# A minibinder for an acidic surface on a Nonlabens lipocalin-like protein

How does a small protein grip a surface where exposed hydrophobic side chains lie among carboxylates? Covering the nonpolar groups can pay well, but any charge buried along with them needs a partner to replace the water it loses. That is the problem posed by this largely β-strand site on a lipocalin-like domain-containing protein from Nonlabens. Every structure and every verdict on binding here comes from prediction, not measurement.

Target sequence: MKKITLLSFAIMSLFLFSCTEEDDDNGTTDPNELTMANFVGTYDVIAVNTSGSETDTFDGMTRTETFTQVGSDFNNVTFTFTDNGRVSTTGSFTTTTDYKDEGFEYTEVETNTLDLDGRYSLDGNSLILSENDGAITTIDNFSSEGFDLLFEINDIEDDYSFQAQGTYTLVRQ

Starting minibinder, 83 residues: EEKPFVKVRDEDGKLKGIYSAKIKKVAKDKLEATFIFEDGDVKATIIANDNGGYEYDADEDSEEVDLVIESFVEKFYDKFFNQ

Folding the sequences together gives this model.
């Protein structure tokens, strides 16, 4: 018992020294804070909304086509983020894309998959993906219930540009 | 009457031309088209066949005209024949 008492005193001294962070280090965990521990898990995709434009220039003439895209018919569409920094996706969904070039409009309906299987890391609200395909991804409105995954694409070449931005709405399983 | 723009690309995806068109659907499987070129307009009739096939008859026969019509159909077949 006396050995335990001496050990308890040493532990108490370390705890008392650590009491200077009682307002931040006393084990209170906010489940809505964006941390790796809170972020890890599987999320269902319940919405996809995208907009953007494509511009082509040829022989001094420039044409811009704008679009809006909406997801539907989500069939087990998920993101899974592991505690060892892996991300994977499942499922399929429908996209309906409405295009416009001046007065001409048309619609495309497609079946899509996310096809993401790689590594990830968090840097603040930035989601860094090993296979980013030129997209910038940001986490917004994180909570224990889910988050919005914002993405932005800007592809600029000689005589060509493509710009898109959108949101995946994710809900924790 | 619809007025799309037709983009012609090479095998590498590089843009080779942008062409104005005027498209009138005259039957469920038939379009009357006018493609606008610098040196004159080209009129064509485009007829959809079974399973995504098509035929066309243009009043001018050149490689450029063929590429423009083929690019038009490849892009807009579903808009004009499957909607």
């Amino acid at each position: 018992m006396k050995k335990i008492t001496l050990l308890s005193f040493a532990i108490m001294s370390l705890f008392l020294f650590s009491c200077t962070e009682e307002d931040d280090d006393n084990g209170t965990t906010d489940p809505n804070e964006l941390t790796m521990a809170n972020f890890v898990g599987t999320y269902d995709v319940i919405a996809v909304n995208t907009s953007g434009s494509e511009t082509d220039t040829f022989d001094g003439m420039t044409r811009t086509e704008t679009f809006t895209q909406v997801g539907s018919d989500f069939n087990n569409v998920t993101f899974t983020f592991t505690d060892n920094g892996r991300v994977s996706t499942t499922g399929s969904f429908t996209t309906t894309t409405d295009y416009k070039d001046e007065g001409f409009e048309y619609t495309e309906v497609e079946t899509n998959t996310l096809d993401l299987d790689g590594r990830y890391s968090l840097d603040g609200n930035s989601l860094i993906l090993s296979e980013n395909d030129g997209a910038i991804t940001t986490i917004d409105n994180f909570s224990s219930e889910g988050f919005d995954l914002l993405f932005e694409i800007n592809d600029i070449e000689d005589d060509y540009s493509f710009q898109a931005q959108g949101t995946y709405t994710l809900v924790r399983q | 009457e619809e007025k799309p723009f037709v983009k012609v690309r090479d095998e590498d995806g590089k843009l080779k031309g942008i062409y104005s068109a005027k498209i009138k659907k005259v039957a469920k499987d038939k379009l009357e088209a006018t493609f606008i070129f610098e040196d004159g307009d080209v009129k064509a009739t485009i007829i959809a066949n079974d399973n995504g096939g098509y035929e066309y008859d243009a009043d001018e026969d050149s490689e450029e005209v063929d590429l423009v019509i083929e690019s038009f159909v490849e892009k807009f077949y579903d808009k004009f024949f499957n909607q």

In the starting model, the binder's first two strands and an adjoining loop meet the target's Asp56, Phe58 and Arg63. Its N-terminal loop and its helix meet target Phe104, and the helix also reaches Tyr106 and Glu108. Each trial makes one substitution in the template, meaning the best design so far.

## The first two strands, around target Met61

Trial 1, I18M in the binder's second strand, ranks higher than the starting design. Ile18 touches the target's Phe58 and Arg63, while Met18 keeps both and adds Asp56 and Met61. An unbranched, flexible side chain can plausibly spread farther across this surface. Met18 enters the template.

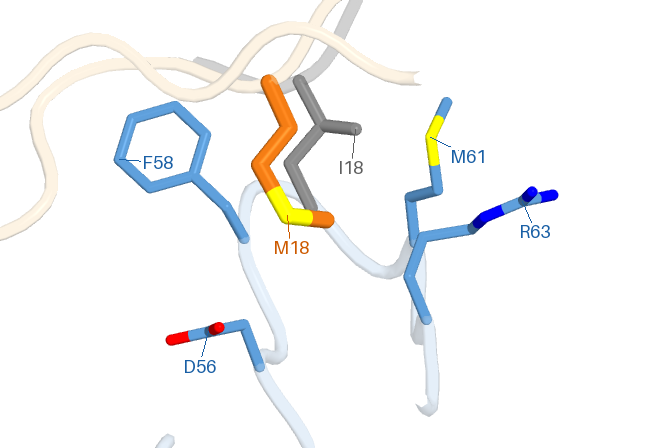
I18M beside target Asp56, Phe58, Met61 and Arg63, with the old side chain gray, the new one orange and target residues blue. These views use one predicted model apiece and draw its polar contacts as dashes; the text goes by what most predictions agree on, which may be fewer bonds.

In trial 2, F5E in the first strand is strongly disfavored by the calculation. The template's Phe5 rests against target Met61 and Arg63, but the glutamate variant cannot be placed reliably on the target. Although a carboxylate might in principle pair with the arginine, it is probably a poor replacement for a broad nonpolar ring.

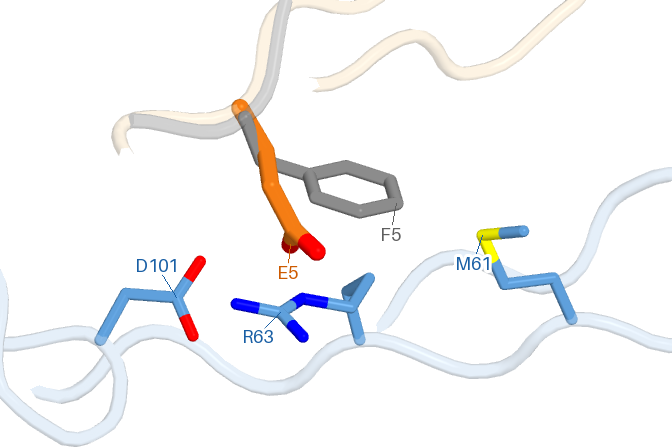
F5E laid onto the template's pose, near target Met61, Arg63 and Asp101.

Trial 3, S20P in the second strand, is expected to enhance affinity greatly. Ser20 has no persistent partner, whereas Pro20 sits against target Met61. The small nonpolar ring suits a methionine neighbor, and it may also steady the local backbone. The gain comes despite the loss of a hydrogen bond from binder Lys75 to target Tyr106. The template now carries Met18 and Pro20.

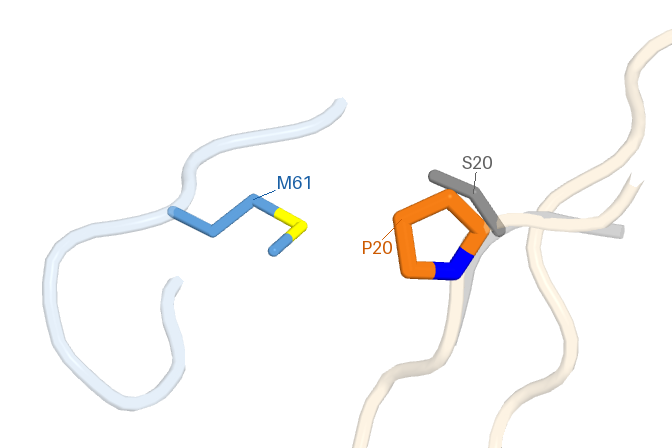
S20P next to target Met61.

## The N-terminal loop and the neighboring sheet

With E2R in the N-terminal loop, trial 4 ranks far lower. Glu2 lies against target Phe104, and with arginine there the complex has no dependable model. One might expect an acidic target to welcome a cation, but overall charge is evidently a poor guide at this position. The contacts do not reveal why.

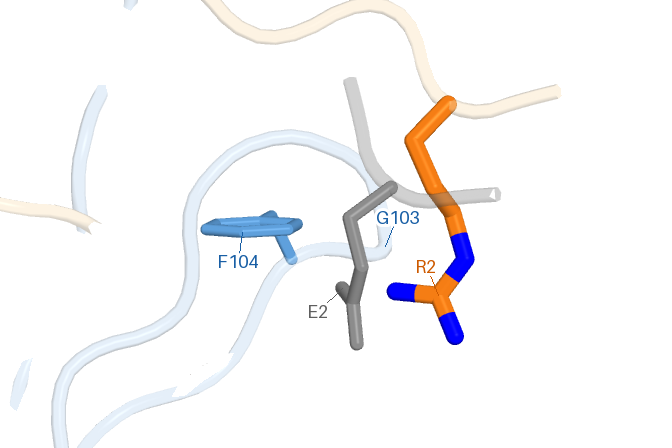
E2R near target Gly103 and Phe104.

Trial 5 makes F5Q in the first strand, and the calculation disfavors it. Gln5 still reaches target Arg63 but gives up the phenylalanine's contact with Met61, and binder Pro20 loses Met61 as well. The neutral amide costs less than glutamate did, yet both results suggest that this patch needs the ring's nonpolar surface.

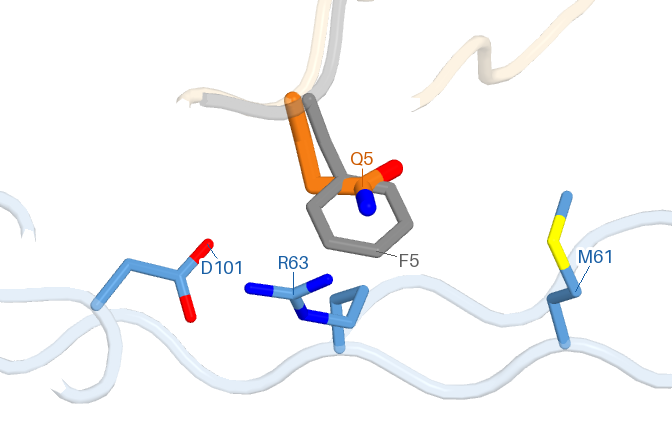
F5Q among target Met61, Arg63 and Asp101.

P20I, in trial 6, is expected to reduce affinity sharply. Isoleucine at this second-strand position fails to hold proline's contact with target Met61, and the return of the binder's Lys75 hydrogen bond to Tyr106 does not compensate. Hydrophobicity alone is therefore insufficient, and proline's shape or backbone restraint probably matters.

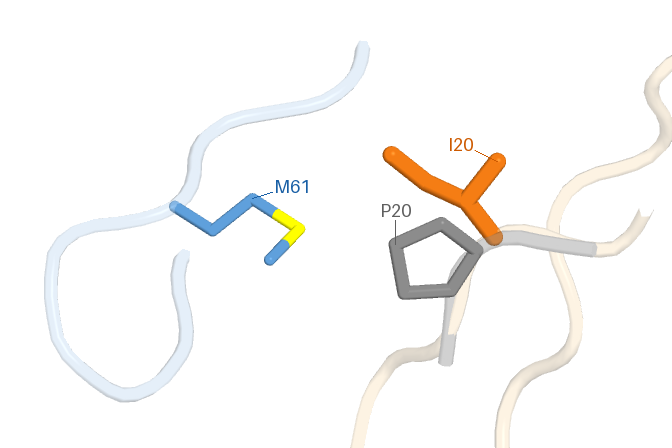
P20I beside target Met61.

Back in the N-terminal loop, P4V ranks far below the template in trial 7. Pro4 leans on the ring of target Phe104, while the valine variant has no trustworthy placement. Valine is similar in size and also nonpolar, so the likely loss is the closed ring, which both restrains the backbone and fits well against aromatic faces.

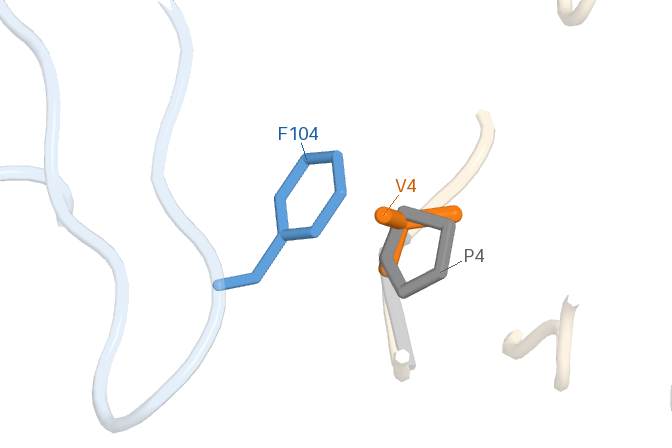
P4V overlaid on the template's pose, with target Phe104.

## Around target Phe58

The calculation strongly disfavors L15H in trial 8. From the loop between the first two strands, Leu15 contacts target Asp56 and Phe58. With histidine, the binding mode becomes uncertain. The flat, more polar imidazole presumably cannot reproduce leucine's aliphatic fit against the phenyl ring.

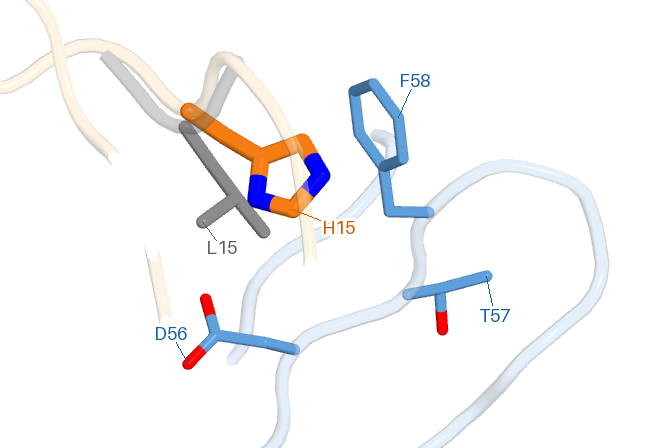
L15H placed on the template's pose, by target Asp56, Thr57 and Phe58.

Trial 9, K16R in the second strand, leaves the ranking essentially unchanged. Lysine and arginine both just graze target Phe58, so exchanging one long cation for another alters little at this margin of the interface. The template keeps Lys16.

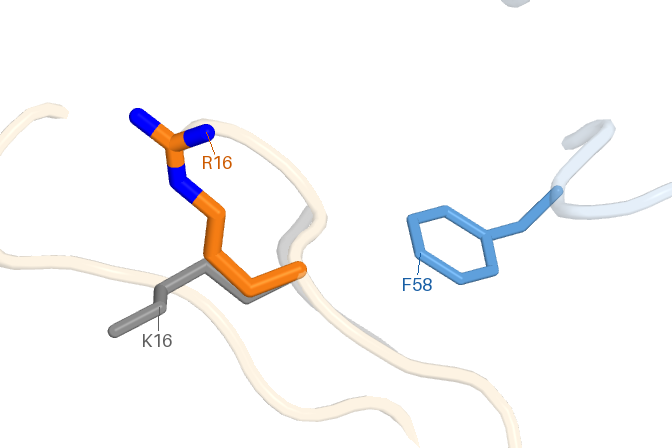
K16R near target Phe58.

## The Phe104 and Met61 patches

In trial 10, the loop substitution E2S ranks lower. Ser2 still touches target Phe104, as Glu2 does, so the pattern of contacts does not explain the drop. Since both serine and arginine fare worse, glutamate may contribute through its particular combination of length and negative charge.

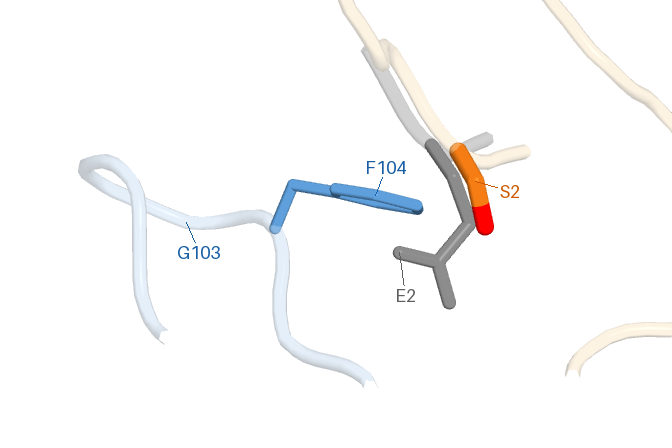
E2S alongside target Gly103 and Phe104.

Trial 11 places P20E in the second strand, with an expected reduction in affinity. Glu20 finds no lasting partner where proline meets target Met61. Serine, isoleucine and glutamate all miss that contact, which points to something specific to proline. Polarity is unlikely to be the main issue, because glutamate costs less than isoleucine.

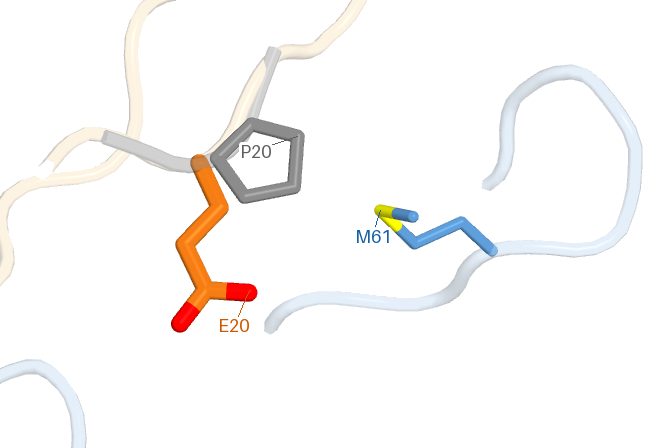
P20E next to target Met61.

F80K in the helix is heavily disfavored by the calculation in trial 12. The template's Phe80 contacts target Phe104, but Lys80 has no stable contact. Binder Lys79 also leaves Phe104 and loses its hydrogen bond to the backbone of Glu105, taking over the Glu108 salt bridge from Lys75. Meanwhile, binder Glu38 approaches the like-charged target Asp59. Removing the aromatic pairing seems to unsettle the helix's whole set of interactions.

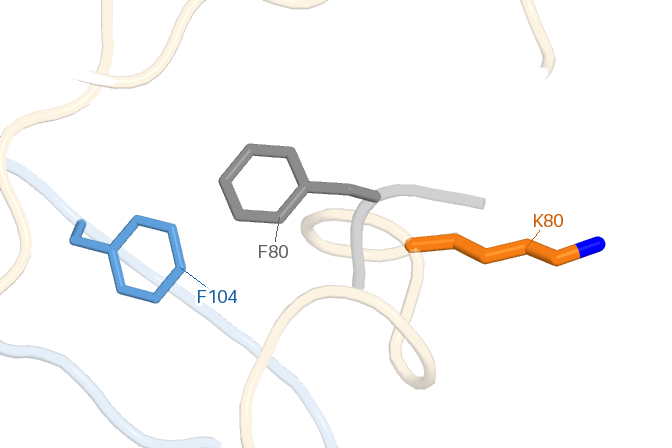
F80K beside target Phe104.

## The fourth strand and the N-terminal loop

For G40K in the fourth strand, trial 13 gives about the same ranking as the template. Neither glycine nor lysine engages the target consistently. A positive charge with no carboxylate in reach appears to offer nothing, and Gly40 stays.

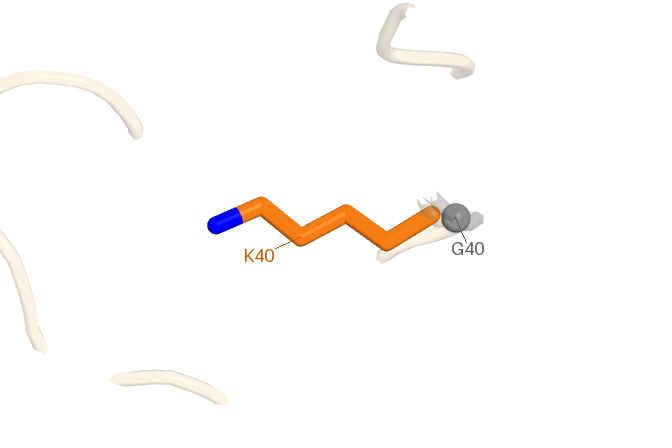
G40K, with no target residue close enough to be drawn.

Trial 14 tries P4L in the N-terminal loop, and it ranks much lower. In place of Pro4's contact with target Phe104, there is no convincing model of the complex. A larger aliphatic side chain thus does no better than valine, again implicating proline's geometry.

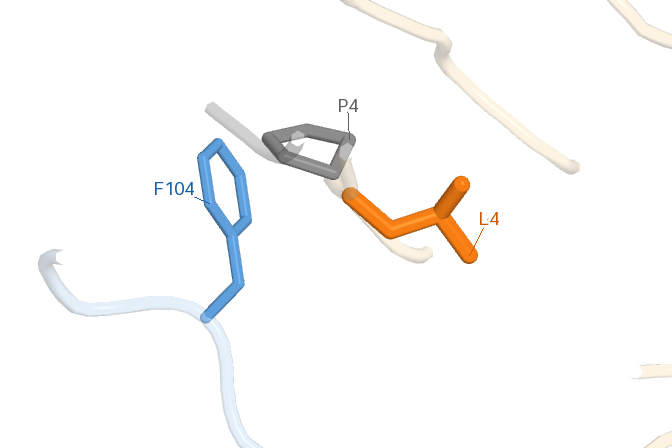
P4L near target Phe104.

## Contacts with Asp56 and the aromatic pair

K7R in the first strand is expected to reduce affinity in trial 15. Lys7 both lies against target Asp56 and forms a salt bridge with it, while Arg7 keeps only the salt bridge. Binder Pro20 also loses target Met61, although Lys75 regains its hydrogen bond to Tyr106. The charge is conserved, so the bulkier guanidinium group probably disturbs the fit.

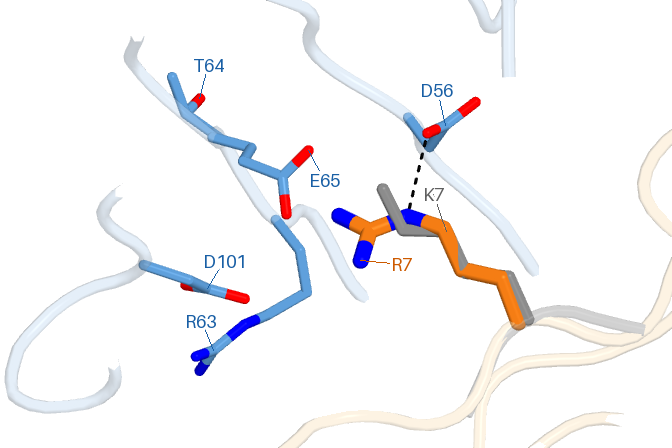
K7R with target Asp56, Arg63, Glu65 and Asp101.

Trial 16, P4S in the N-terminal loop, is strongly disfavored by the calculation. Ser4 retains proline's contact with target Phe104, so merely touching that ring is not enough. All three replacements are costly, consistent with proline shaping the loop. The hydrogen bond from binder Lys75 to target Tyr106 reappears here too, once again in a lower-ranked design.

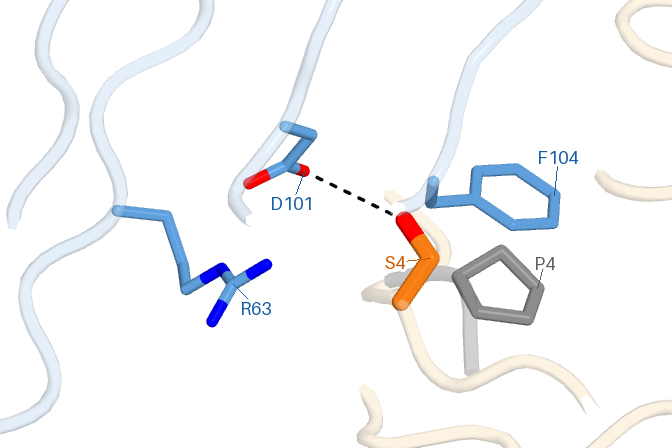
P4S near target Arg63, Asp101 and Phe104.

The helix substitution F76V ranks lower in trial 17. Phe76 spans target Phe104 and Tyr106, whereas the shorter valine reaches only Phe104. A new salt bridge between binder Arg9 and target Glu54 does not make up the difference, suggesting that this position needs enough nonpolar surface to cover both rings.

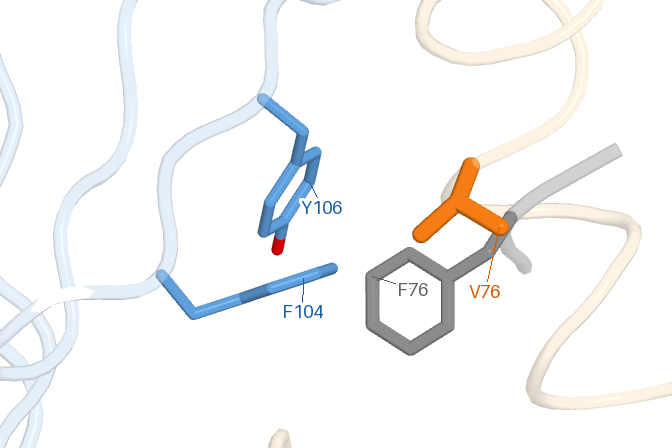
F76V facing target Phe104 and Tyr106.

## The second strand and target Arg63

Trial 18, the reversion M18I, ranks about level with the template. Ile18 now contacts target Asp56, Phe58 and Met61, lacking only methionine's contact with Arg63, while binder Glu38 comes near the like-charged Asp59. Methionine's advantage in trial 1 is not evident with Pro20 present, perhaps because proline helps seat the strand so that either side chain can reach Met61. The template keeps Met18.

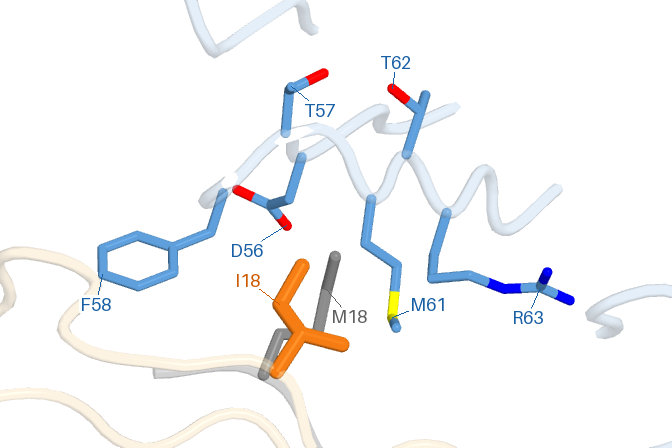
M18I among target Asp56, Phe58, Met61 and Arg63.

## What the target asks of a binder

The best design overall carries I18M and S20P. It ranks far above the start, and its interface is modelled with confidence.

Final sequence: EEKPFVKVRDEDGKLKGMYPAKIKKVAKDKLEATFIFEDGDVKATIIANDNGGYEYDADEDSEEVDLVIESFVEKFYDKFFNQ

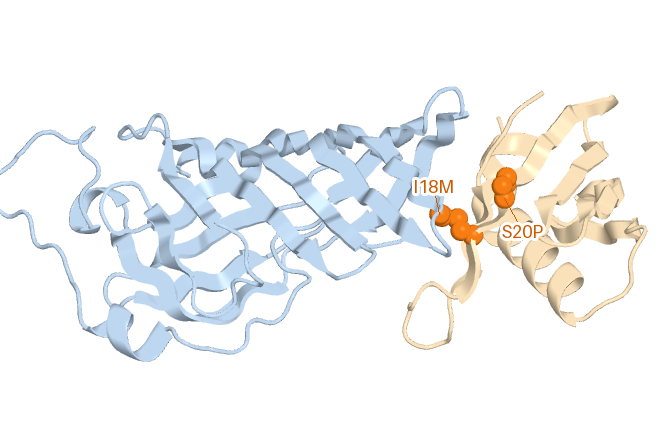
The final complex, with the target pale blue, the binder pale orange and the side chains at positions 18 and 20 as orange spheres.

The predictions favor close coverage of two hydrophobic patches. Around the target's Phe58 and Met61, they prefer the binder's aromatic Phe5, aliphatic Leu15 and compact Pro20, with either methionine or isoleucine at position 18 once that proline is present. Around target Phe104 and Tyr106, they prefer aromatic rings at binder positions 76 and 80, together with Pro4 and Glu2 in the N-terminal loop.

Charges in the final model have specific partners. Binder Lys7 and Arg9 pair with target Asp56, and Lys75 pairs with Glu108, while Lys79 lies across both aromatic rings and hydrogen-bonds to the Glu105 backbone. Of these positions only 7 is tested, and there lysine ranks above arginine.

The calculations argue against replacing either proline, even with another hydrophobic residue, against polar groups at positions 5, 15 and 80, and against shrinking Phe76. The substitutions at the peripheral positions 16 and 40 make little difference, and added positive charge brings no predicted benefit wherever it is tried. On this acidic surface, the predictions chiefly reward nonpolar side chains of the right shape.